# Minibinder edits against a bacterial DUF1801 domain-containing protein

Target sequence: METAAAFIDEKIRSLDDWRGVTLARMRQLIHEAEPEIVEEVKWRGTPVFSRGGIVCTGETYKSVIKLTLAKGAALPDPASLFNSSLEGNVRRAIDLHEGEKIDEAAVALNLAKKPKSR

Starting binder sequence: SLEDELDEIYEKIFHPKKKYTLDQLREILRKLRRLRREAIRRGASRELIEFAEDLIKLTKEDIEVVREAEEARRRQ

Co-folded model of the target and the binder:
């Protein structure tokens, strides 16, 4: 394993369907929202995006791309994008499915908001 | 197995199906510390030990968030 970025590049490329395109687009939105984000690969191949702590993760499943915001419960989520992990105390997730329209401006807004507002 | 137990806890932390109470989170933390010690004792891979350590860190952060929320509720 060379770098986390190289691993994530390969994961995206190897996903020869809508999931690769979706993960690549979410990765781009994450970097746009937080230009200093750090890419890591943890927990047996999970892309992790960090800025002084985990900000979010991008997980790939057979029929879902799951974007989990580590402290999503503290975010206002005005577009009601969170549709998974809704029962949790801290984390919230956006499950993305094939053929869904993605409100990218709303995703970018959720990603740009600081999870711990002081 | 150690891997299976850590995977189960990962699912609870990242894909929760309920709100865990402070007591439940503290129980998860105790289990994670035990699993980490066992992994070290058995000479488990560095990756598995780091997985346990990461889950410990996340659980400690979750405990603090829940503790602060419960304290705020009591003041009301």
């Amino acid at each position: 394993m060379e770098t986390a970025a190289a691993f994530i590049d390969e994961k995206i490329r190897s996903l020869d369907d809508w999931r690769g395109v979706t993960l690549a687009r979410m990765r781009q939105l994450i970097h746009e929202a937080e230009p200093e984000i750090v890419e890591e690969v943890k927990w047996r191949g999970t892309p992790v995006f960090s800025r002084g702590g985990i900000v979010c993760t991008g997980e790939t499943y057979k029929s879902v791309i799951k974007l989990t915001l580590a402290k999503g419960a503290a975010l206002p989520d005005p577009a009601s994008l969170f549709n998974s992990s809704l029962e949790g105390n801290v984390r919230r997730a956006i499950d993305l499915h094939e053929g869904e329209k993605i409100d990218e401006a709303a995703v970018a807004l959720n990603l740009a908001k600081k999870p711990k507002s002081r | 197995s150690l891997e299976d137990e850590l995977d189960e806890i990962y699912e609870k932390i990242f894909h929760p199906k309920k709100k865990y109470t402070l007591d439940q989170l503290r129980e998860i933390l105790r289990k994670l510390r035990r699993l980490r010690r066992e992994a070290i004792r058995r000479g488990a891979s560095r990756e598995l030990i780091e997985f346990a350590e990461d889950l410990i860190k996340l659980t400690k952060e979750d405990i603090e968030v829940v503790r602060e929320a419960e304290e705020a509720r009591r003041r009301q």

All structures and binding outcomes described here were computed, not measured in experiments.

## Step 1: Lys19→Glu/Asp62→Trp

These edits to the starting binder, the initial baseline, were predicted to destabilize the complex severely. The binder's loop residue Lys19 had touched target Glu87 and Asn89, while Asp62 on helix 3 had formed a salt bridge with target Arg91. The variant had no reliable pose, so repulsion from Glu87 and loss of the bridge were only possible causes. The baseline stayed.

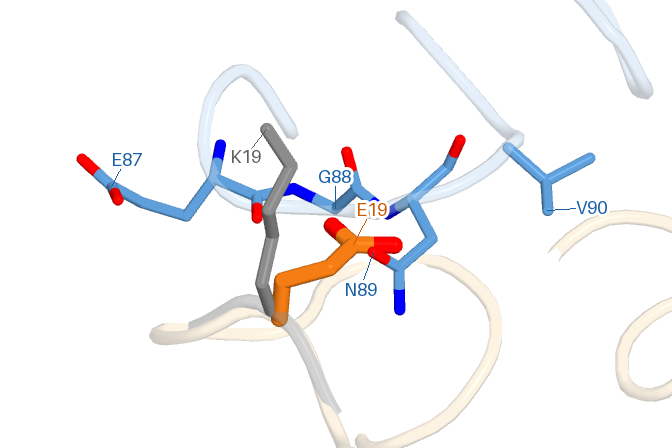
Lys19→Glu, overlaid on the earlier pose near target Glu87 and Asn89, with the old side chain gray, the new one orange and target residues blue. In every panel, a dashed line is a polar contact in that particular model; the text counts only contacts that most of the models share.

## Step 2: Phe14→Met/Tyr20→Phe

The pair was predicted to be harmless but brought no gain, and was not kept. On binder helix 1, Phe14 had rested against target Trp43, Thr57, Thr68 and Arg91. Methionine retained Trp43 and Arg91, apparently enough nonpolar contact. Binder position 20 still hydrogen-bonded to target Asn89 through its backbone, which needs no particular side chain.

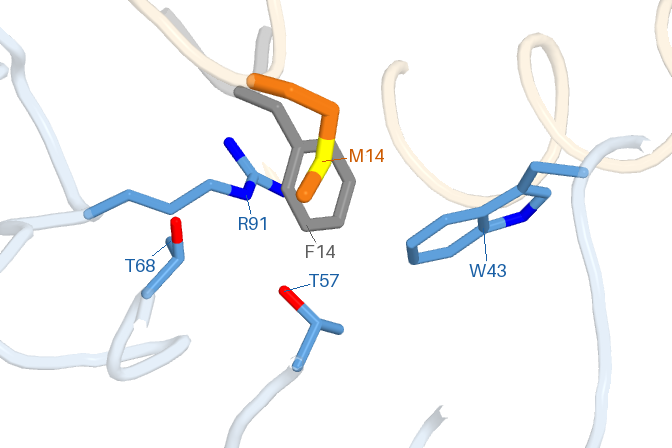
Phe14→Met with target Trp43, Thr57, Thr68 and Arg91.

## Step 3: Tyr20→Leu/Phe51→Asp

This combination was predicted to stabilize the complex and became the baseline. Phe51 on binder helix 3 had only packed against target Trp43. Aspartate kept that contact and added hydrogen bonds, including to the tryptophan's backbone, while binder Leu55 also settled against Trp43. Leu20 preserved the backbone bond to target Asn89. A short polar side chain may suit the exposed backbone of the target loop, though neither edit was tested alone.

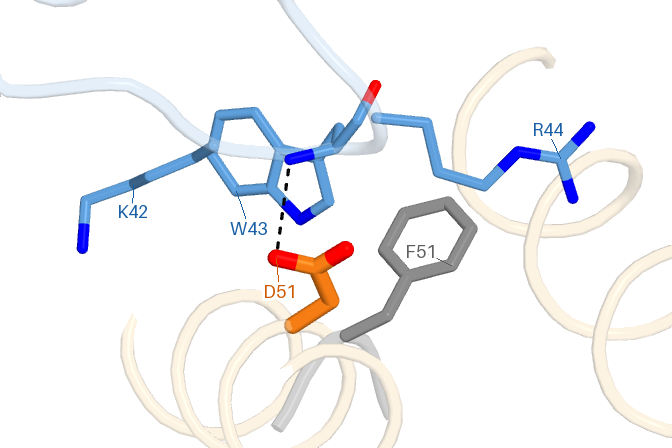
Phe51→Asp with target Lys42, Trp43 and Arg44.

## Step 4: Asp7→Phe/Phe14→Leu/Asp54→Asn/Leu58→Ser

Together these were predicted to be very harmful, and were dropped. Neutralizing binder Asp7 and Asp54 removed their salt bridges to target Arg44 and Lys42, although binder Glu3 and Asp4 took up Arg44. Leu14 touched target Glu59 and Thr68 but lost Trp43 and Arg91. New contacts, from Phe7 to Trp43 and Ser58 to Arg91, apparently could not compensate.

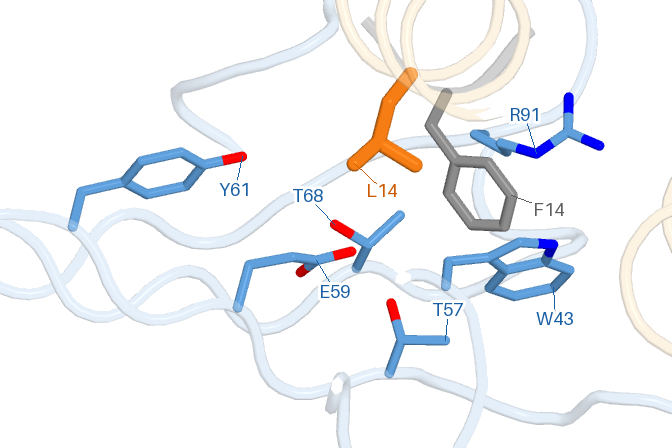
Phe14→Leu with target Trp43, Glu59, Thr68 and Arg91.

## Step 5: Phe14→Asp/Lys18→His

A large destabilization was predicted, leaving the baseline in place. Binder Asp14 gained a salt bridge to target Arg91, but gave up the ring's packing and sat near the like charge of target Glu59. Putting a carboxylate into a site that had held a nonpolar ring was the likely cost. Binder position 18 only grazed target Glu87 with either side chain.

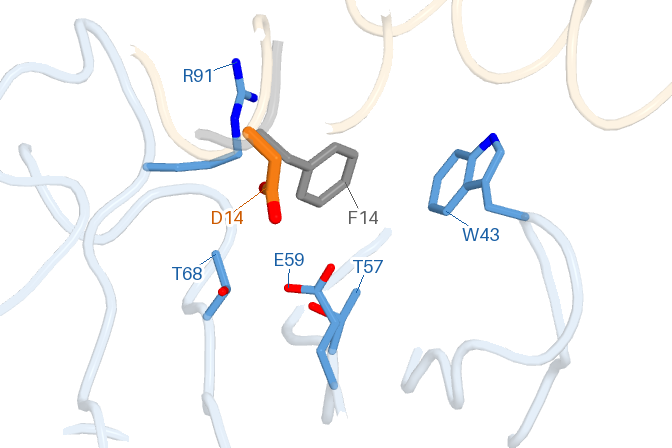
Phe14→Asp with target Trp43, Glu59 and Arg91.

## Step 6: Leu20→Gln/Thr21→Ser/Asp51→Met/Leu58→Met

The set was predicted to leave stability about unchanged and was not adopted. Binder Met51 still lay against target Trp43 without the aspartate's hydrogen bonds, Gln20 lost its bond to target Asn89, and position 21 made no lasting contact. Meanwhile, binder Met58 reached Trp43 and Asp54 hydrogen-bonded to it. Losses and gains may have cancelled.

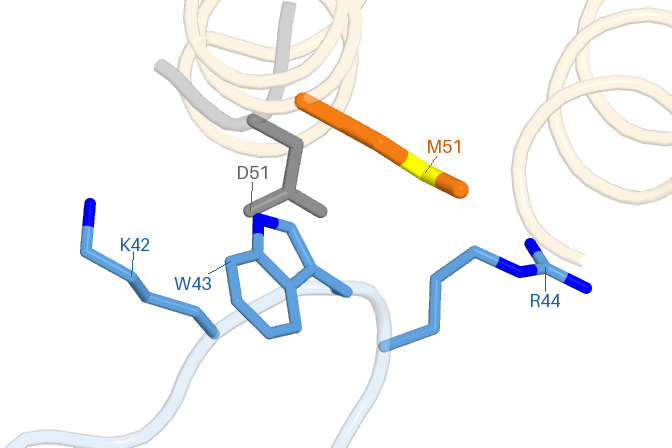
Asp51→Met with target Lys42, Trp43 and Arg44.

## Step 7: Phe14→Met/Val66→Ala

These edits were predicted to be helpful and were carried forward. Binder Met14 exchanged the ring's broad packing for contact with target Arg91 and a backbone hydrogen bond to target Ser85. On helix 3, Ala66 barely reached target Asn89, which valine had leaned on, and binder Lys19 and Leu20 also lost their grip on that loop. The contacts did not explain the gain. Met14 had brought none in step 2, so Ala66 or the changed background may have mattered.

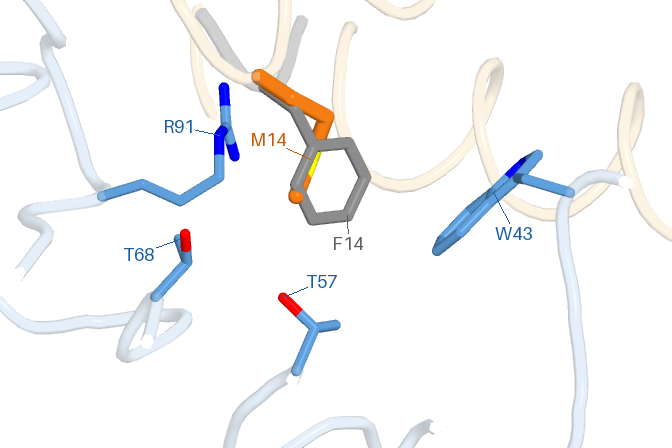
Phe14→Met with target Trp43, Thr57, Thr68 and Arg91.

## Step 8: Glu27→Arg/Glu47→Gln

The prediction was that this pair would be harmless, with no benefit, so the baseline stood. Position 27 on binder helix 2 had no lasting target contact before or after. On helix 3, Gln47 came just within reach of target Val41 and Lys42. Both positions were probably too peripheral to matter much here.

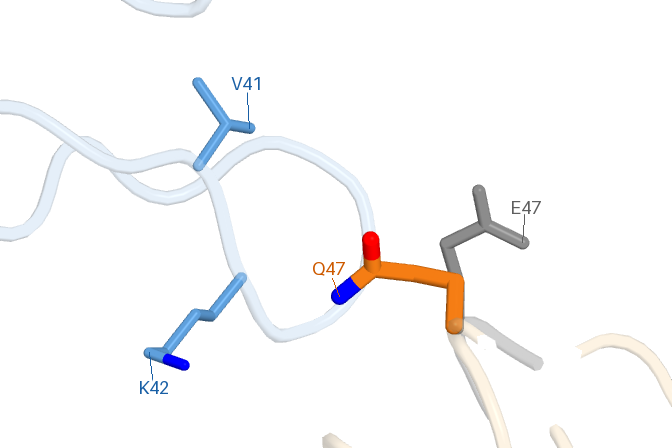
Glu47→Gln with target Val41 and Lys42.

## Step 9: His15→Asn/Lys17→Leu/Glu61→Arg/Val65→Ile

This variant was predicted to destabilize the complex sharply and was discarded. In the binder loop, His15 had hydrogen-bonded to target Glu59 and Ser85, whereas asparagine only brushed target Tyr61 and Lys66. Reversing the charge of binder Glu61 turned a salt bridge with target Lys71 into a like-charge pairing. These losses probably outweighed Ile65's added contact with target Val90. Leu17 gave up only a faint touch on target Glu87.

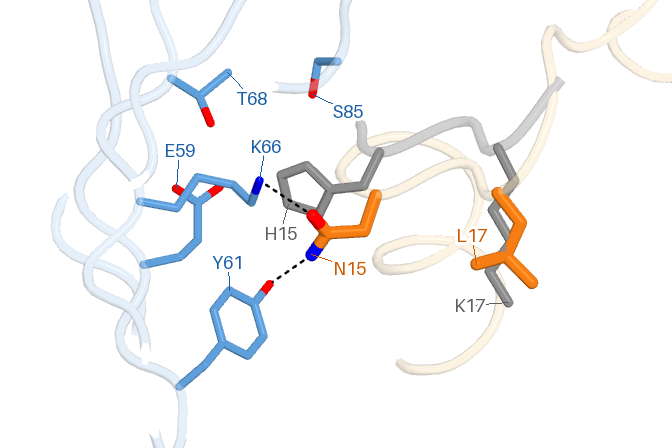
His15→Asn/Lys17→Leu with target Glu59, Tyr61, Lys66 and Ser85.

## Step 10: Asp7→Gln/Ile13→Ala/Asp54→Glu/Leu58→Val

The edits were predicted to be harmful and were not kept. Binder Gln7 lost the salt bridge to target Arg44, and Glu54 lost the one to target Lys42 despite keeping its charge, suggesting that side-chain length mattered. The shorter Val58 no longer reached target Trp43. Ala13 retained the backbone hydrogen bond to target Arg91.

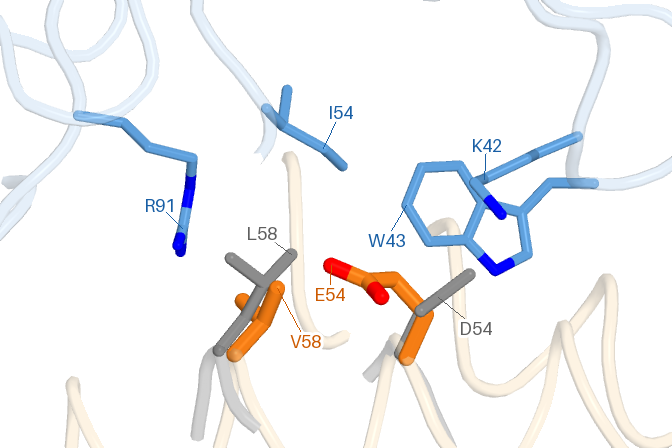
Asp54→Glu/Leu58→Val with target Lys42, Trp43, Ile54 and Arg91.

## Step 11: Asp7→Lys/Tyr10→Val/Ile13→Val/Lys19→Arg

A strongly harmful effect was predicted, and the baseline was retained. Binder Lys7 replaced an acidic partner of target Arg44 with a positive charge that made no lasting contact. Val10 still touched target Trp43 but could not supply tyrosine's hydrogen bond to target Glu59. These were the likeliest costs, since binder positions 13 and 19 kept their earlier contacts.

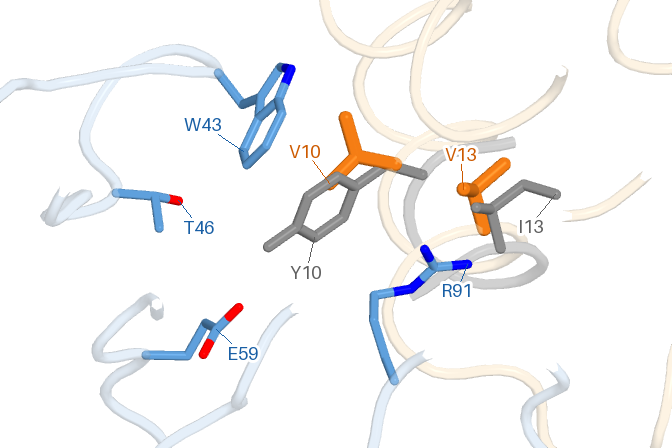
Tyr10→Val/Ile13→Val with target Trp43, Thr46, Glu59 and Arg91.

## Step 12: Tyr10→Lys/Ile13→Val/Ile28→Arg/Glu47→Gln

This set was predicted to stabilize the complex, making it the new baseline. Like tyrosine, binder Lys10 lay against target Trp43, but it added a hydrogen bond to target Thr46 and formed a salt bridge with target Glu59. Lysine's nonpolar stem and charged tip plausibly suited this mixed surface, though the edit was not isolated. Val13 kept its backbone bond to target Arg91, Arg28 had no lasting target contact, and Gln47 skimmed target Val41 and Lys42.

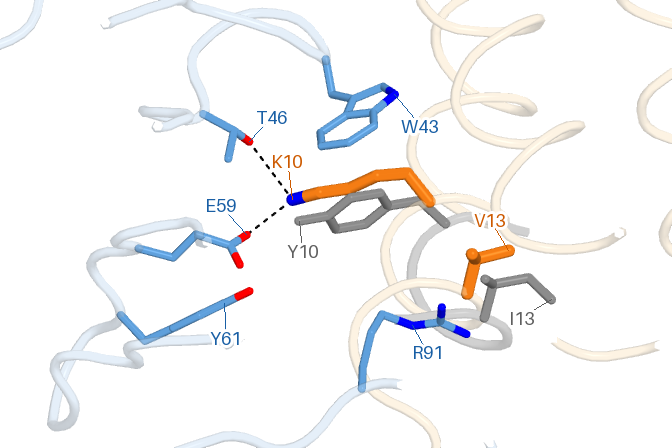
Tyr10→Lys/Ile13→Val with target Trp43, Thr46, Glu59 and Arg91.

## Step 13: Glu3→Asp/Asp4→Ala/Asp7→Leu/Asp51→Ser

These changes were predicted to destabilize the complex and were set aside. Binder positions 4 and 7 lost their salt bridges to target Arg44, although Asp3 formed one and Leu7 met target Trp43. Ser51 barely contacted Trp43, losing aspartate's hydrogen bonds and its packing against target Lys42. The binder's hold on this stretch of the target probably loosened.

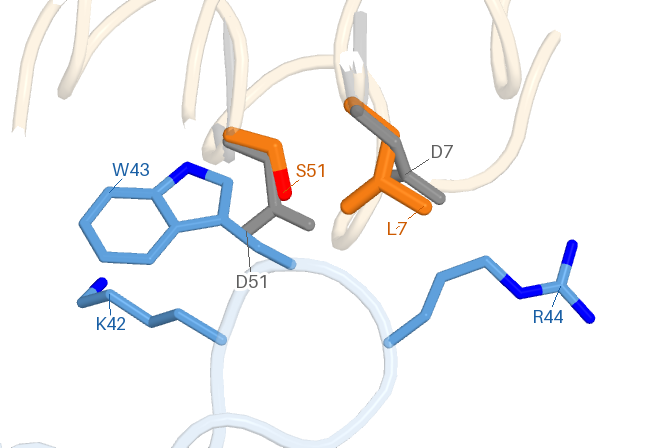
Asp51→Ser/Asp7→Leu with target Lys42, Trp43 and Arg44.

## Step 14: Met14→Phe/Gln47→Glu

Restoring these starting residues was predicted to be harmful, so the baseline kept Met14 and Gln47. Binder Phe14 added target Thr57, Thr68 and Ser85 to methionine's contacts with Trp43 and Arg91, while Glu47 lost only glancing contact with target Val41 and Lys42. The contacts offered no clear explanation, as broader packing came with a poorer prediction.

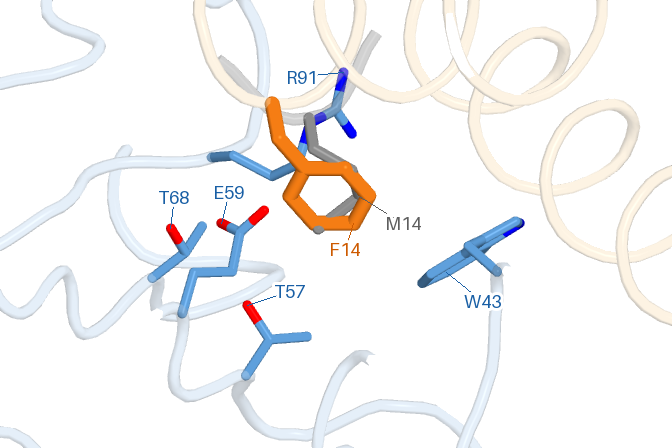
Met14→Phe with target Trp43, Thr57, Thr68 and Arg91.

## Step 15: Val13→Ala/Leu55→Gly

The pair was predicted to be highly destabilizing and was rejected. Binder Ala13 kept the backbone bond to target Arg91, but Gly55 lost leucine's contact with target Trp43, and binder Met14 slipped off that ring too. Glycine probably left the tryptophan less covered and may also have weakened helix 3, since it favors helices poorly.

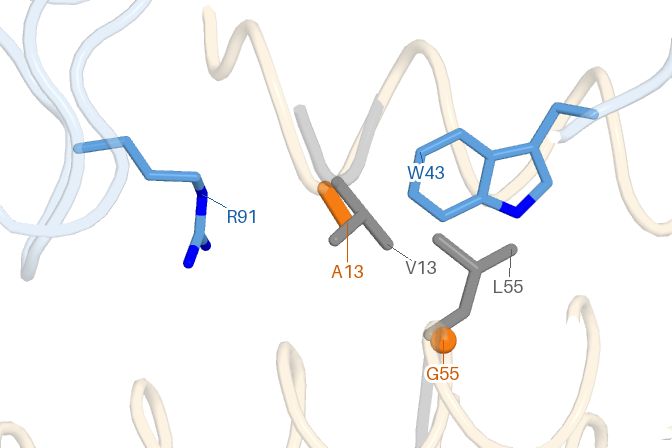
Val13→Ala/Leu55→Gly with target Trp43 and Arg91.

## Step 16: Asp4→Asn/Asp7→Val

These edits were predicted to be harmless, though no better than the baseline, which stayed. Both binder aspartates lost their salt bridges to target Arg44, but Asn4 hydrogen-bonded to it and Val7 rested against it. Those bridges therefore seemed dispensable, and their loss alone was unlikely to explain the earlier setbacks.

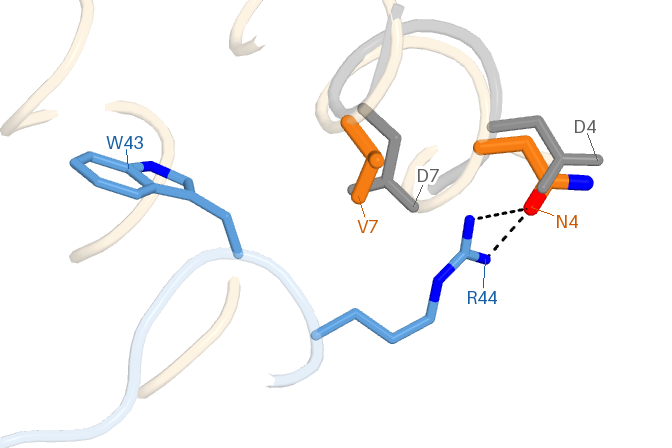
Asp7→Val/Asp4→Asn with target Trp43 and Arg44.

## Step 17: Glu3→Val/Asp51→Gln/Leu55→Trp/Asp62→Asn

The combination was predicted to be severely harmful and went no further. Binder Asn62 traded the salt bridge with target Arg91 for contacts with target Asn89 and Val90. Gln51 hydrogen-bonded to target Arg44 instead of Trp43, and Val3 barely reached Arg44. Trp55 still met Trp43, but binder Lys10 no longer did, possibly because the larger ring crowded the site.

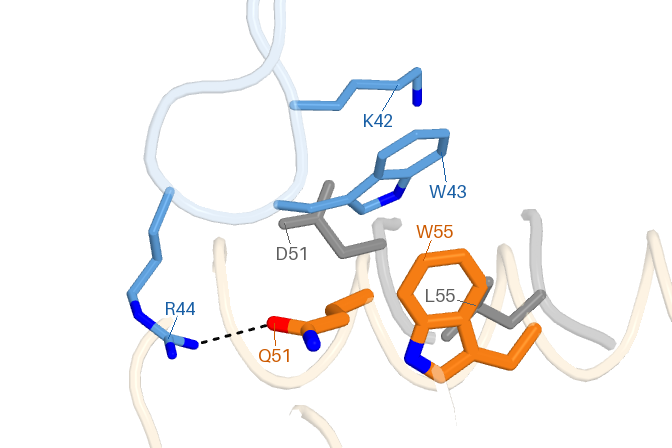
Asp51→Gln/Leu55→Trp with target Lys42, Trp43 and Arg44.

## Step 18: Glu11→Leu/Asp62→Ser

This pair was predicted to destabilize the complex greatly, and the baseline held. Binder Leu11 removed a like-charge pairing with target Glu59 but also lost a hydrogen bond to target Tyr61. Ser62 offered target Arg91 a hydrogen bond in place of a salt bridge. Together with steps 1 and 17, this suggested that the charge at position 62 mattered, although it was never changed alone.

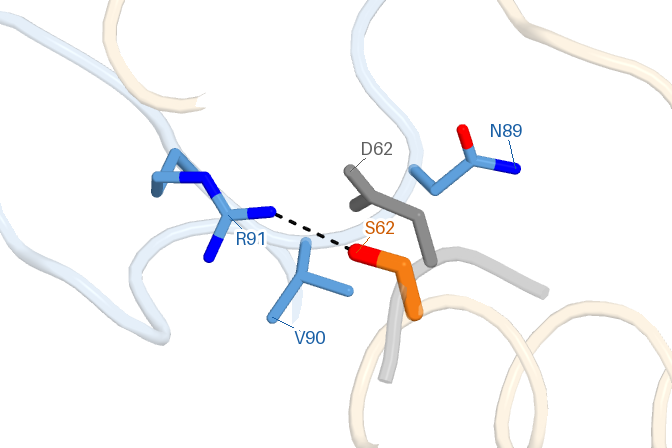
Asp62→Ser with target Asn89, Val90 and Arg91.

## The resulting design

The best design came from step 12 and combined Tyr10→Lys/Ile13→Val/Phe14→Met/Tyr20→Leu/Ile28→Arg/Glu47→Gln/Phe51→Asp/Val66→Ala. It was predicted to form a far more stable complex than the starting binder, with a confidently modelled interface.

Final binder sequence: SLEDELDEIKEKVMHPKKKLTLDQLRERLRKLRRLRREAIRRGASRQLIEDAEDLIKLTKEDIEVAREAEEARRRQ

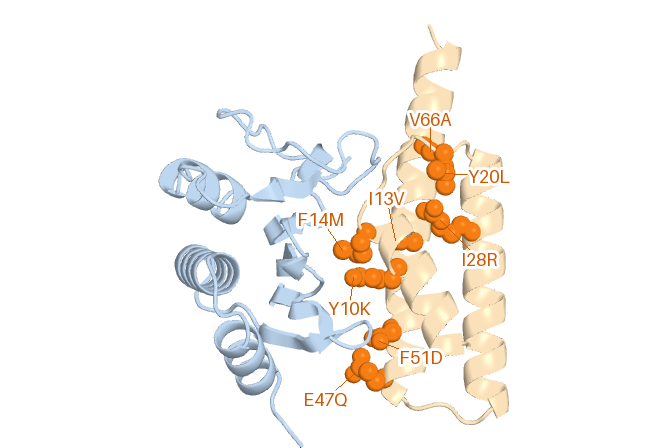
The whole final complex, with the target pale blue, the binder pale orange and side chains that differ from the start shown as orange spheres.

## What this target wants from a binder

The predictions favored covering target Trp43 with nonpolar groups from binder Met14, Leu55, Leu58 and the stem of Lys10. At position 10, they favored a long side chain whose polar tip reached target Glu59. Asp51 added hydrogen bonds at Trp43, although methionine was tolerated there alongside other edits.

Around this center, the favored designs placed acids opposite the target's basic residues: binder Asp54 at Lys42, Glu61 at Lys71 and, most consistently, Asp62 at Arg91. Binder His15 supplied hydrogen bonds to target Glu59 and Tyr61, and position 13 bonded to Arg91 through its backbone. Positions 4 and 7, facing target Arg44, accepted neutral side chains.

The predictions disfavored variants that removed the charge at binder position 62, put an acid at 14 or a base at 7 or 61, shortened 10 or 15, or placed glycine or tryptophan at 55. Every step combined several edits, so these preferences remain inferences.